Designing a minibinder for a Staphylococcus equorum DUF5776 domain

The binder covers a surface made mostly of strands on the DUF5776 domain-containing protein of Staphylococcus equorum: the N-terminal stretch and a neighboring patch of hydrophobic and acidic residues. The 90-residue starting design pairs its first strand with that stretch and lays its first helix across the patch. Every structure and outcome here is computed, and none rests on a binding measurement.

Target sequence: MTADKAFVTEINLNKIEGYVSHIPKSVEVIKKCKLYETISFNNDPIKTLKPGMTLDIVDLAFTDKLTPRLKTSDGYYLTANEKFVDIIN

Starting binder: DRVTARVRLEVEIIRNRRGRIVSVRVNVTVDIFRGGRVRTLRFSFTVRPRDFTFNRVMARILRRIVRESGIAFPVNENTEAQRQMAQLLQ

Predicted complex (target, then binder):
């Protein structure tokens, strides 16, 4: 096997407002949204989340479109958009 | 404080003896700037050629940055970087 170094690039990142920016321990739903089995939200939602519900979070990951998503302790995904969730630590 | 980061990618194309690309090694250096301080992360990973796209590589890097630094840096798609990465695969 051979290995050739072929590509070097630099990408500058800025923190973008409007999304949860770290892995919280839990979130409170503040606006109706949905819970999904997949990070891409490409299947029917498992359930509707109502304001006031809380969810334990274990991960923050990114879709193939680079959208951040929160992963619950049960292994499900919801929006990381701060219009829909508030961080509880 | 304003928090920014700079991601530097160095890529290695790994071929078998028949010249077919079997994997791509991505070597990553991330400089995180916060309040005049710099924290540097270094790591690498390997992907199959079909997974060597800007979005998939960056999603993996951004997740690692969150796990290592606690900071999520959403990033826009980058058509030029995607074009250059695709050219490396022929």
């Amino acid at each position: 096997m051979t290995a050739d170094k072929a590509f070097v690039t630099e990408i500058n990142l800025n923190k973008i407002e409007g999304y949860v920016s770290h892995i919280p321990k839990s979130v409170e739903v503040i606006k109706k949204c949905k819970l999904y089995e997949t990070i891409s939200f490409n299947n029917d939602p498992i359930k509707t989340l109502k304001p006031g519900m809380t969810l334990d979070i274990v991960d923050l990951a990114f879709t193939d479109k680079l959208t951040p998503r929160l992963k619950t302790s049960d292994g499900y995904y919801l929006t990381a958009n701060e219009k829909f969730v508030d961080i509880i630590n | 404080d304003r928090v920014t980061a700079r991601v530097r990618l160095e890529v290695e194309i790994i071929r078998n003896r028949r010249g077919r690309i079997v994997s791509v090694r991505v070597n990553v250096t991330v400089d995180i700037f916060r309040g005049g301080r710099v924290r540097t992360l270094r790591f690498s990973f390997t992907v199959r050629p079909r997974d060597f796209t800007f979005n998939r590589v960056m999603a993996r890097i951004l997740r690692r940055i969150v796990r290592e630094s606690g900071i999520a840096f959403p990033v826009n798609e980058n058509t030029e970087a995607q074009r250059q990465m695709a050219q490396l695969l022929q």

All mutations are in the binder. Each step is compared with the reference, the best design so far, which is initially the starting design.

Step 1. Q: How does A59T + R67Y + A72D + F73H fare? A: It ranks lower and is dropped. Binder Thr59 adds a hydrogen bond to the backbone of target Phe62, but Tyr67 loses the salt bridge to target Asp59, and Asp72 the backbone bond to target Ser21. Binder His73 leaves target Leu13, Asn14 and Lys15 for Ser21, Leu60 and Phe62. The losses seem to outweigh the gains, though no single mutation can be blamed.

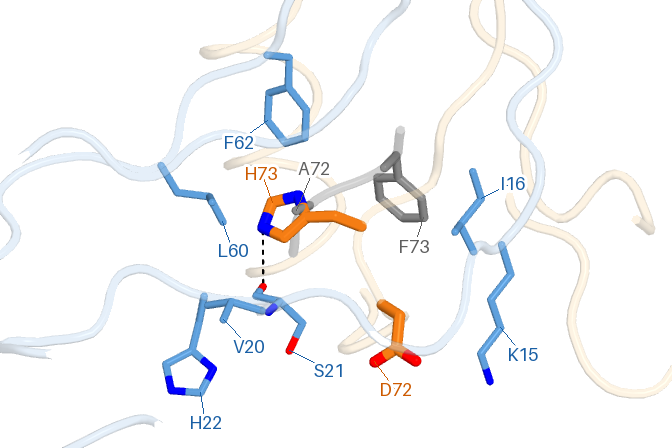
F73H and A72D near target Lys15, Ser21, Leu60 and Phe62, with old side chains gray, new ones orange and target residues blue. Dashes in these pictures mark polar contacts in a single prediction; a bond that most other predictions lack is treated as absent in the text.

Step 2. Q: What does I13S + I71H do? A: The rank is essentially unchanged, so the reference stays. Serine keeps the backbone hydrogen bond from the binder's first strand to target Asp4, a bond that needs no particular side chain. Loop position 71 only grazes target Ser21 with either residue.

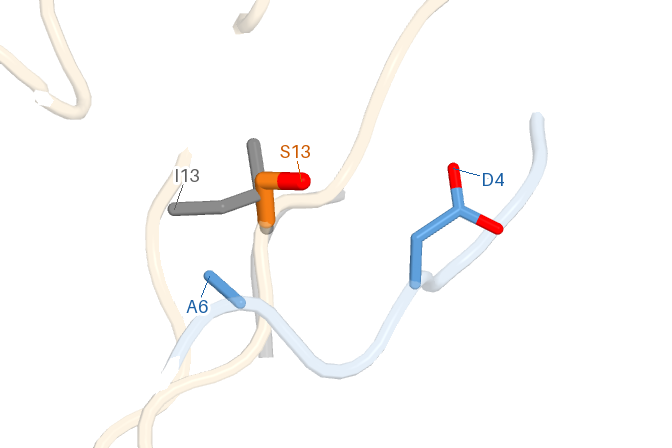
I13S beside target Asp4 and Ala6.

Step 3. Q: What follows from I65L, in the first helix? A: Predicted affinity is lower, and Ile65 is kept. Both isomers have only marginal contact with target Leu13, so direct contacts explain little. Elsewhere, binder Ala59 leaves target Phe62 and binder Arg67 loses its salt bridge to target Asp59, perhaps because the helix settles differently.

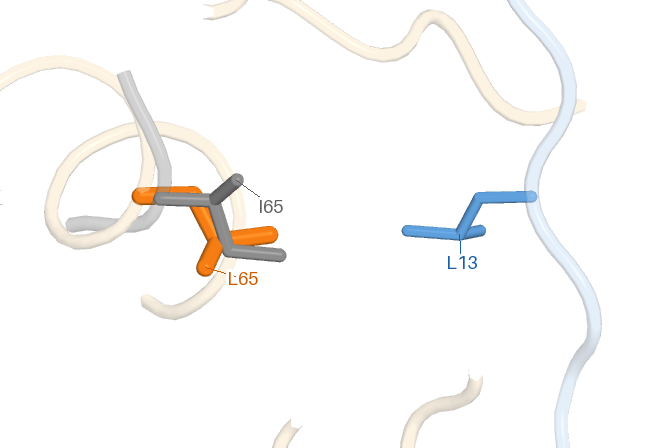
I65L beside target Leu13.

Step 4. Q: How does the same helix take V66M? A: The variant ranks far lower and is discarded, with no reliable model of the complex. In the reference, binder Val66 nestles against target Ile23, Leu60 and Phe62. This hydrophobic site may lack room for a longer side chain.

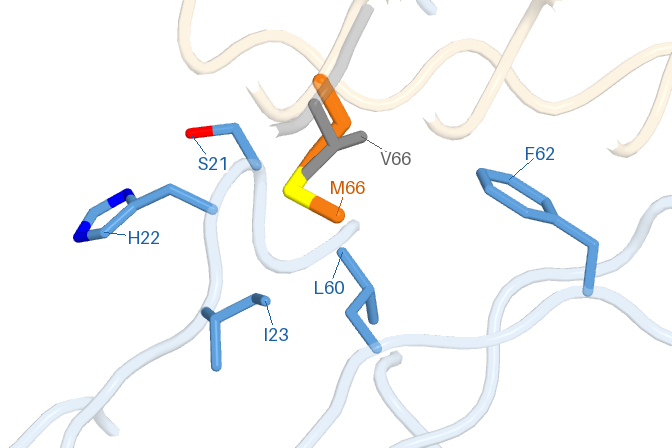
V66M among target Ile23, Leu60 and Phe62.

Step 5. Q: What comes of A59R + M85F? A: The modelled interface improves, making this the reference. Binder Arg59 keeps alanine's contact with target Phe62, reaches Leu66 and forms a salt bridge with Asp64, while binder Arg56 and Arg67 lose their salt bridges. In the second helix, Phe85 replaces methionine against target Phe7, which binder Phe52 now also meets. Charge pairing and aromatic packing are both plausible causes.

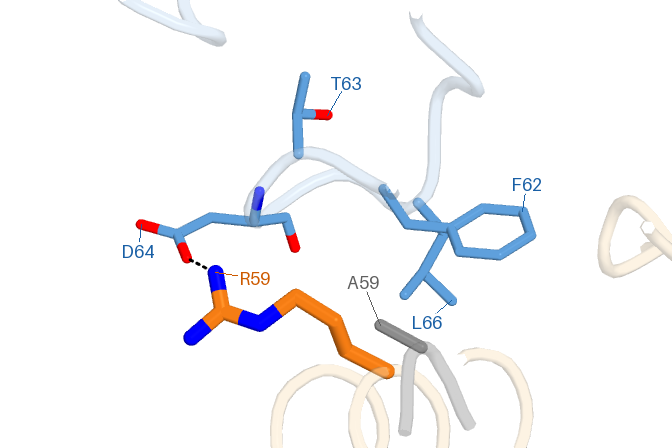
A59R near target Phe62, Asp64 and Leu66.

Step 6. Q: Where does E10Q + M58F + R59Q + L62I rank? A: Lower, so the reference stands. Neutral glutamines remove the salt bridges from binder position 10 to target Lys5 and from 59 to target Asp64, although Gln59 bonds to the backbone of target Phe62 and Thr63. Binder Phe58 still meets target Ile11, and binder Ile62 adds target Leu66. The lost charge pairs may matter, but their effect is not isolated.

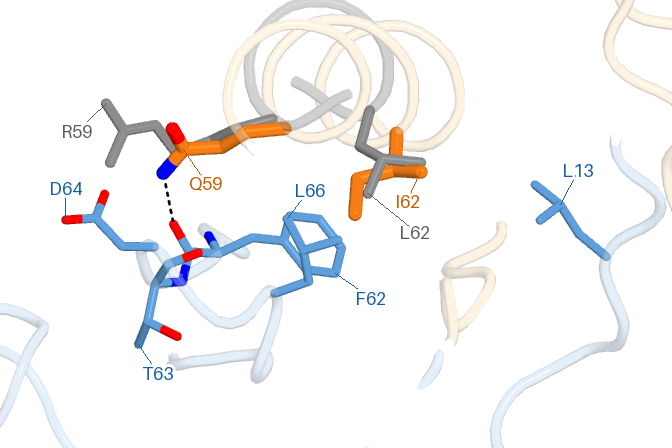
R59Q and L62I near target Phe62, Thr63, Asp64 and Leu66.

Step 7. Q: What happens with L9W + L62I? A: The modelled interface deteriorates, and neither is kept. Binder Leu9 pairs with the backbone of target Thr9 and lies against Thr9 and Ile11. Tryptophan touches target Val8 and Ile11 but loses that pairing, suggesting its bulk disturbs the strand. Binder Ile62 again adds target Leu66 and may share responsibility.

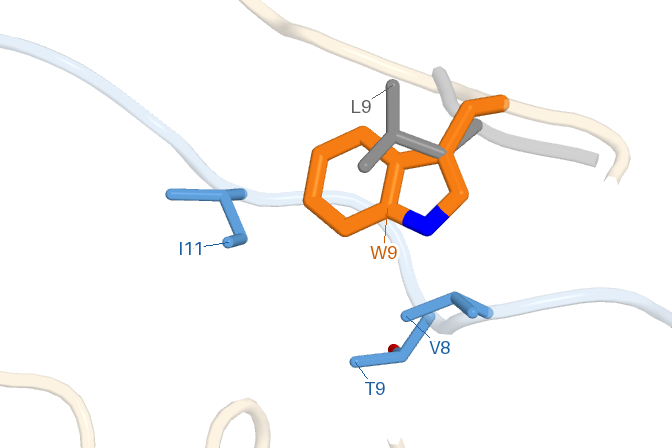
L9W near target Val8, Thr9 and Ile11.

Step 8. Q: What is the effect of R59M + R63I? A: Predicted affinity is lower, and both arginines stay. Binder Arg59 forms a salt bridge with target Asp64, while Arg63 forms one with target Asp59 and bonds to the Leu60 backbone. Their replacements touch only target Phe62. Hydrophobic contact apparently does not repay the loss of both charges along this acidic edge.

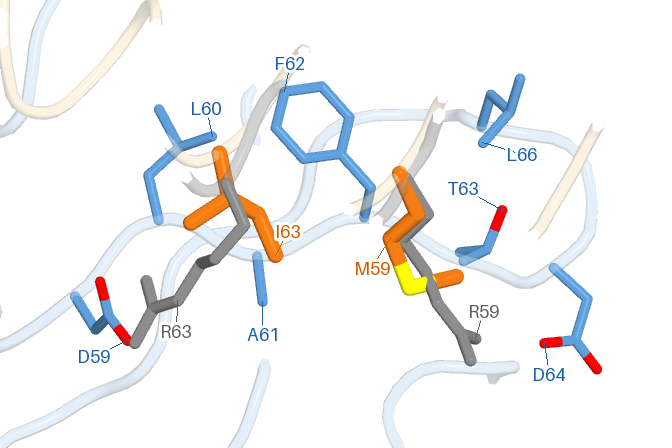
R59M and R63I near target Asp59, Phe62 and Asp64.

Step 9. Q: How does I65K + N78D compare? A: It ranks far lower, yields no dependable pose and is set aside. In the reference, binder Ile65 only brushes target Leu13, and loop residue Asn78 brushes target Glu10, Ile11 and Asn12. Aspartate might repel that glutamate, or lysine might unsettle the helix, but such faint contacts leave the cause open.

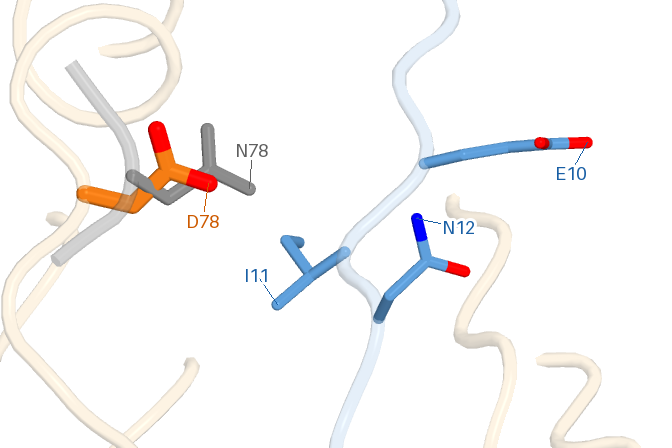
N78D laid onto the earlier design's pose, near target Glu10, Ile11 and Asn12.

Step 10. Q: What does P74R do in the fourth strand? A: Predicted affinity is much higher, and this becomes the reference. Binder Pro74 touches only target Ile16. Arginine keeps that contact, lies against target Asn14 and forms a backbone hydrogen bond with it. Proline has no backbone NH to donate, so the gain plausibly comes from freeing the strand to pair. Binder Leu9 also switches backbone partner from target Thr9 to Val8.

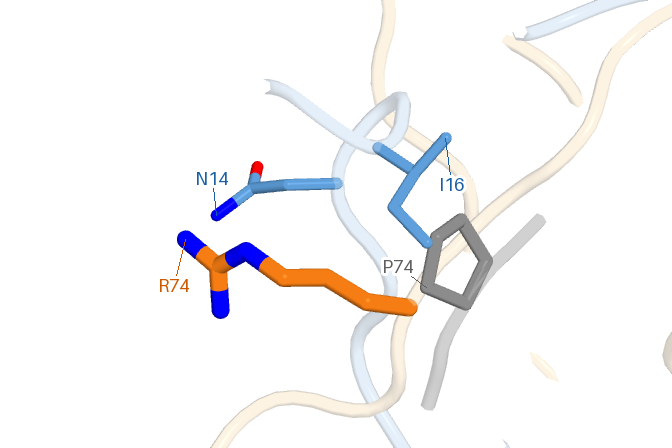
P74R beside target Asn14 and Ile16.

Step 11. Q: How does R6I + V7L + L62R + V75N turn out? A: The modelled interface deteriorates sharply, and the set is dropped. Binder Ile6 all but loses target Glu10, while Leu7 keeps its backbone bond to target Ile11. Binder Arg62 and Asn75 both give up target Leu13, putting polar groups near target Leu66 and Ile11 respectively. Disruption of this hydrophobic cluster is a likely contributor.

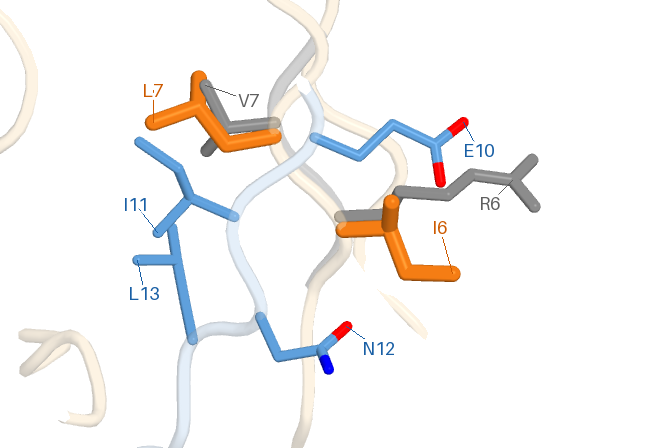
V7L and R6I along target Glu10, Ile11, Asn12 and Leu13.

Step 12. Q: What about I13A alone? A: The rank holds about level, and the reference is retained. The backbone bond at binder position 13 moves from target Asp4 to Lys5, so the strands stay paired. As with serine earlier, isoleucine's side chain appears dispensable.

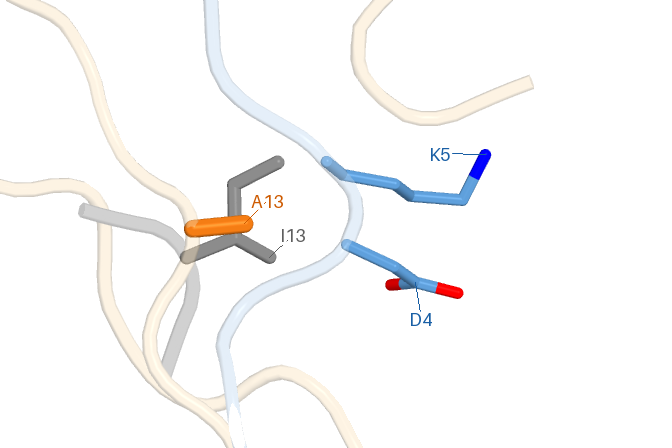
I13A beside target Asp4 and Lys5.

Step 13. Q: What results from R6F + I65E? A: Predicted affinity hardly changes, and neither is adopted. Binder Phe6 keeps arginine's contact with target Glu10 and adds Asn12, while binder Arg8 gains a salt bridge to that glutamate. Binder Glu65 has no lasting target contact. Its tolerance here argues against a simple need for hydrophobicity at 65.

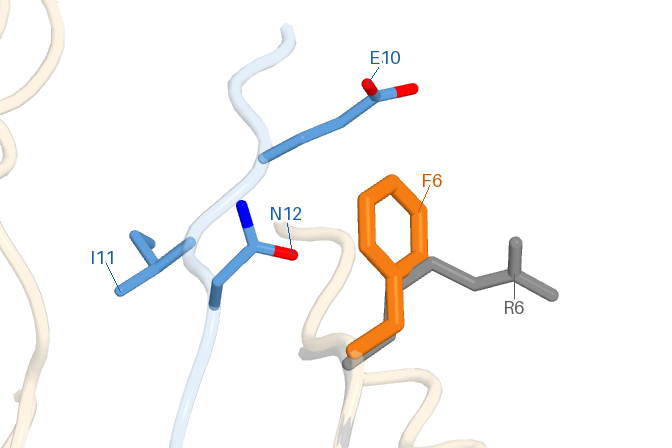
R6F beside target Glu10, Ile11 and Asn12.

Step 14. Q: How does E12F + I13A + R59A + Q84F fare? A: It ranks higher and becomes the reference. Binder Phe12 extends glutamate's contact with target Lys5 to Asp4, and Ala13 keeps the backbone bond to target Asp4. Binder Phe84 trades a hydrogen bond to target Thr9 and contact with Val8 for packing against Phe7 and Thr9. Binder Ala59 retains only target Phe62, so the arginine's salt bridge is not essential, and binder Arg56 pairs with target Asp64 in this design. The new rings may drive the gain, but neither is tested alone.

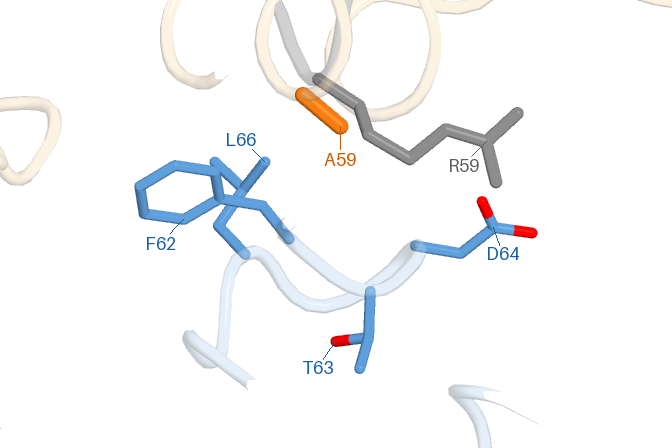
R59A near target Phe62, Thr63 and Asp64.

Step 15. Q: What follows from A5L + I14K + A81V + F84L? A: The design ranks lower and is not kept. Binder Leu5 holds target Leu13 as alanine does, and Lys14 adds target Ala3 to Met1. In the second helix, Val81 and Leu84 both lose target Thr9. Backbone bonds to target Thr2 and Lys15 also vanish, so thinner packing and frayed strand ends may both contribute.

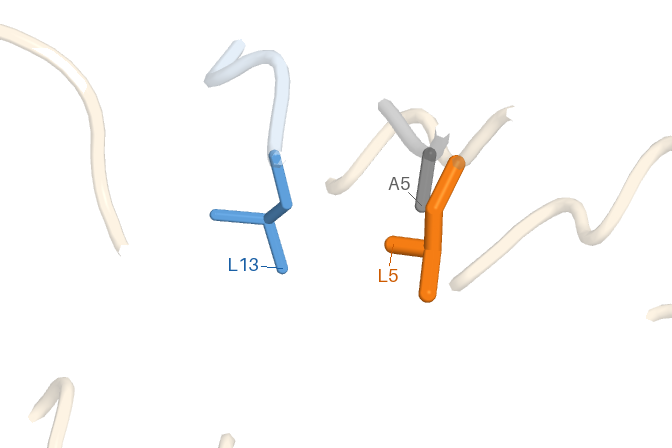
A5L beside target Leu13.

Step 16. Q: What does V7K do in the first strand? A: Predicted affinity is lower, so valine stays. Lysine preserves the backbone bond to target Ile11 and touches both Ile11 and Leu13, but binder Leu9 loses its contact with target Ile11. A long, charged side chain probably suits these hydrophobic neighbors less well than compact, strand-favoring valine.

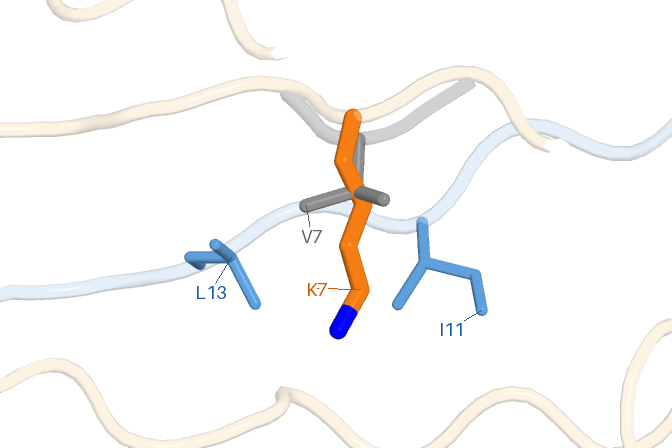
V7K beside target Ile11 and Leu13.

Step 17. Q: Where does V3A + R56K + V66L + F85M rank? A: Lower, leaving the reference in place. Binder Ala3 keeps its hold on target Lys15, but Lys56 loses the salt bridge to target Asp64. Binder Leu66 retains target Ile23 and Leu60 while losing His22, and Met85 scarcely reaches target Phe7. Any of these losses could contribute.

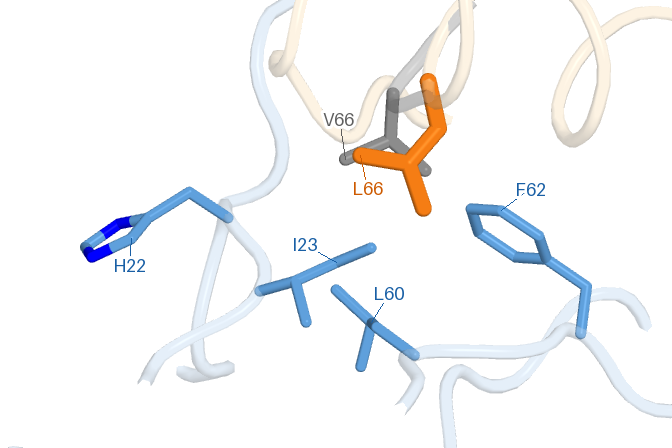
V66L among target His22, Ile23, Leu60 and Phe62.

The best design comes from step 14 and ranks far higher than the start, with a confidently modelled interface. It carries E12F + I13A + P74R + Q84F + M85F, with position 59 back to alanine.

Final binder: DRVTARVRLEVFAIRNRRGRIVSVRVNVTVDIFRGGRVRTLRFSFTVRPRDFTFNRVMARILRRIVRESGIAFRVNENTEAQRFFAQLLQ

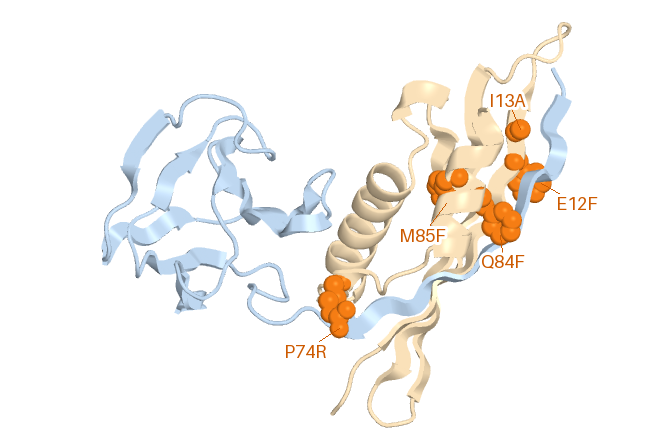
The final complex, with the target pale blue, the binder pale orange and side chains that differ from the start as orange spheres.

The predictions favor, above all, backbone pairing: binder positions 3 to 15 run along target Thr2 to Lys15, and positions 72 to 76 add further backbone bonds. Position 74 should be able to donate a hydrogen bond, as arginine can and proline cannot. Position 13 tolerates small side chains.

They also favor fitted hydrophobic packing. Binder Val7, Leu9, Met58, Leu62 and Val75 cover target Ile11, Leu13, Phe62 and Leu66, and compact Val66 suits the site by target Ile23 and Leu60. Phenylalanines at binder 84 and 85 surround target Phe7, and another at 12 covers target Asp4 and Lys5, though their individual worth is uncertain. At the edges, binder Arg56 meets target Asp64, Arg63 and Arg67 meet target Asp59, and Glu10 meets target Lys5.

The modelled results argue against methionine at binder 66, lysine at 7 and leucine at 65. Less certainly, since these mutations come in groups, they discourage tryptophan at 9, polar residues at 62 and 75, I65K together with N78D, and removing the arginines that face the target's aspartates when no other takes over.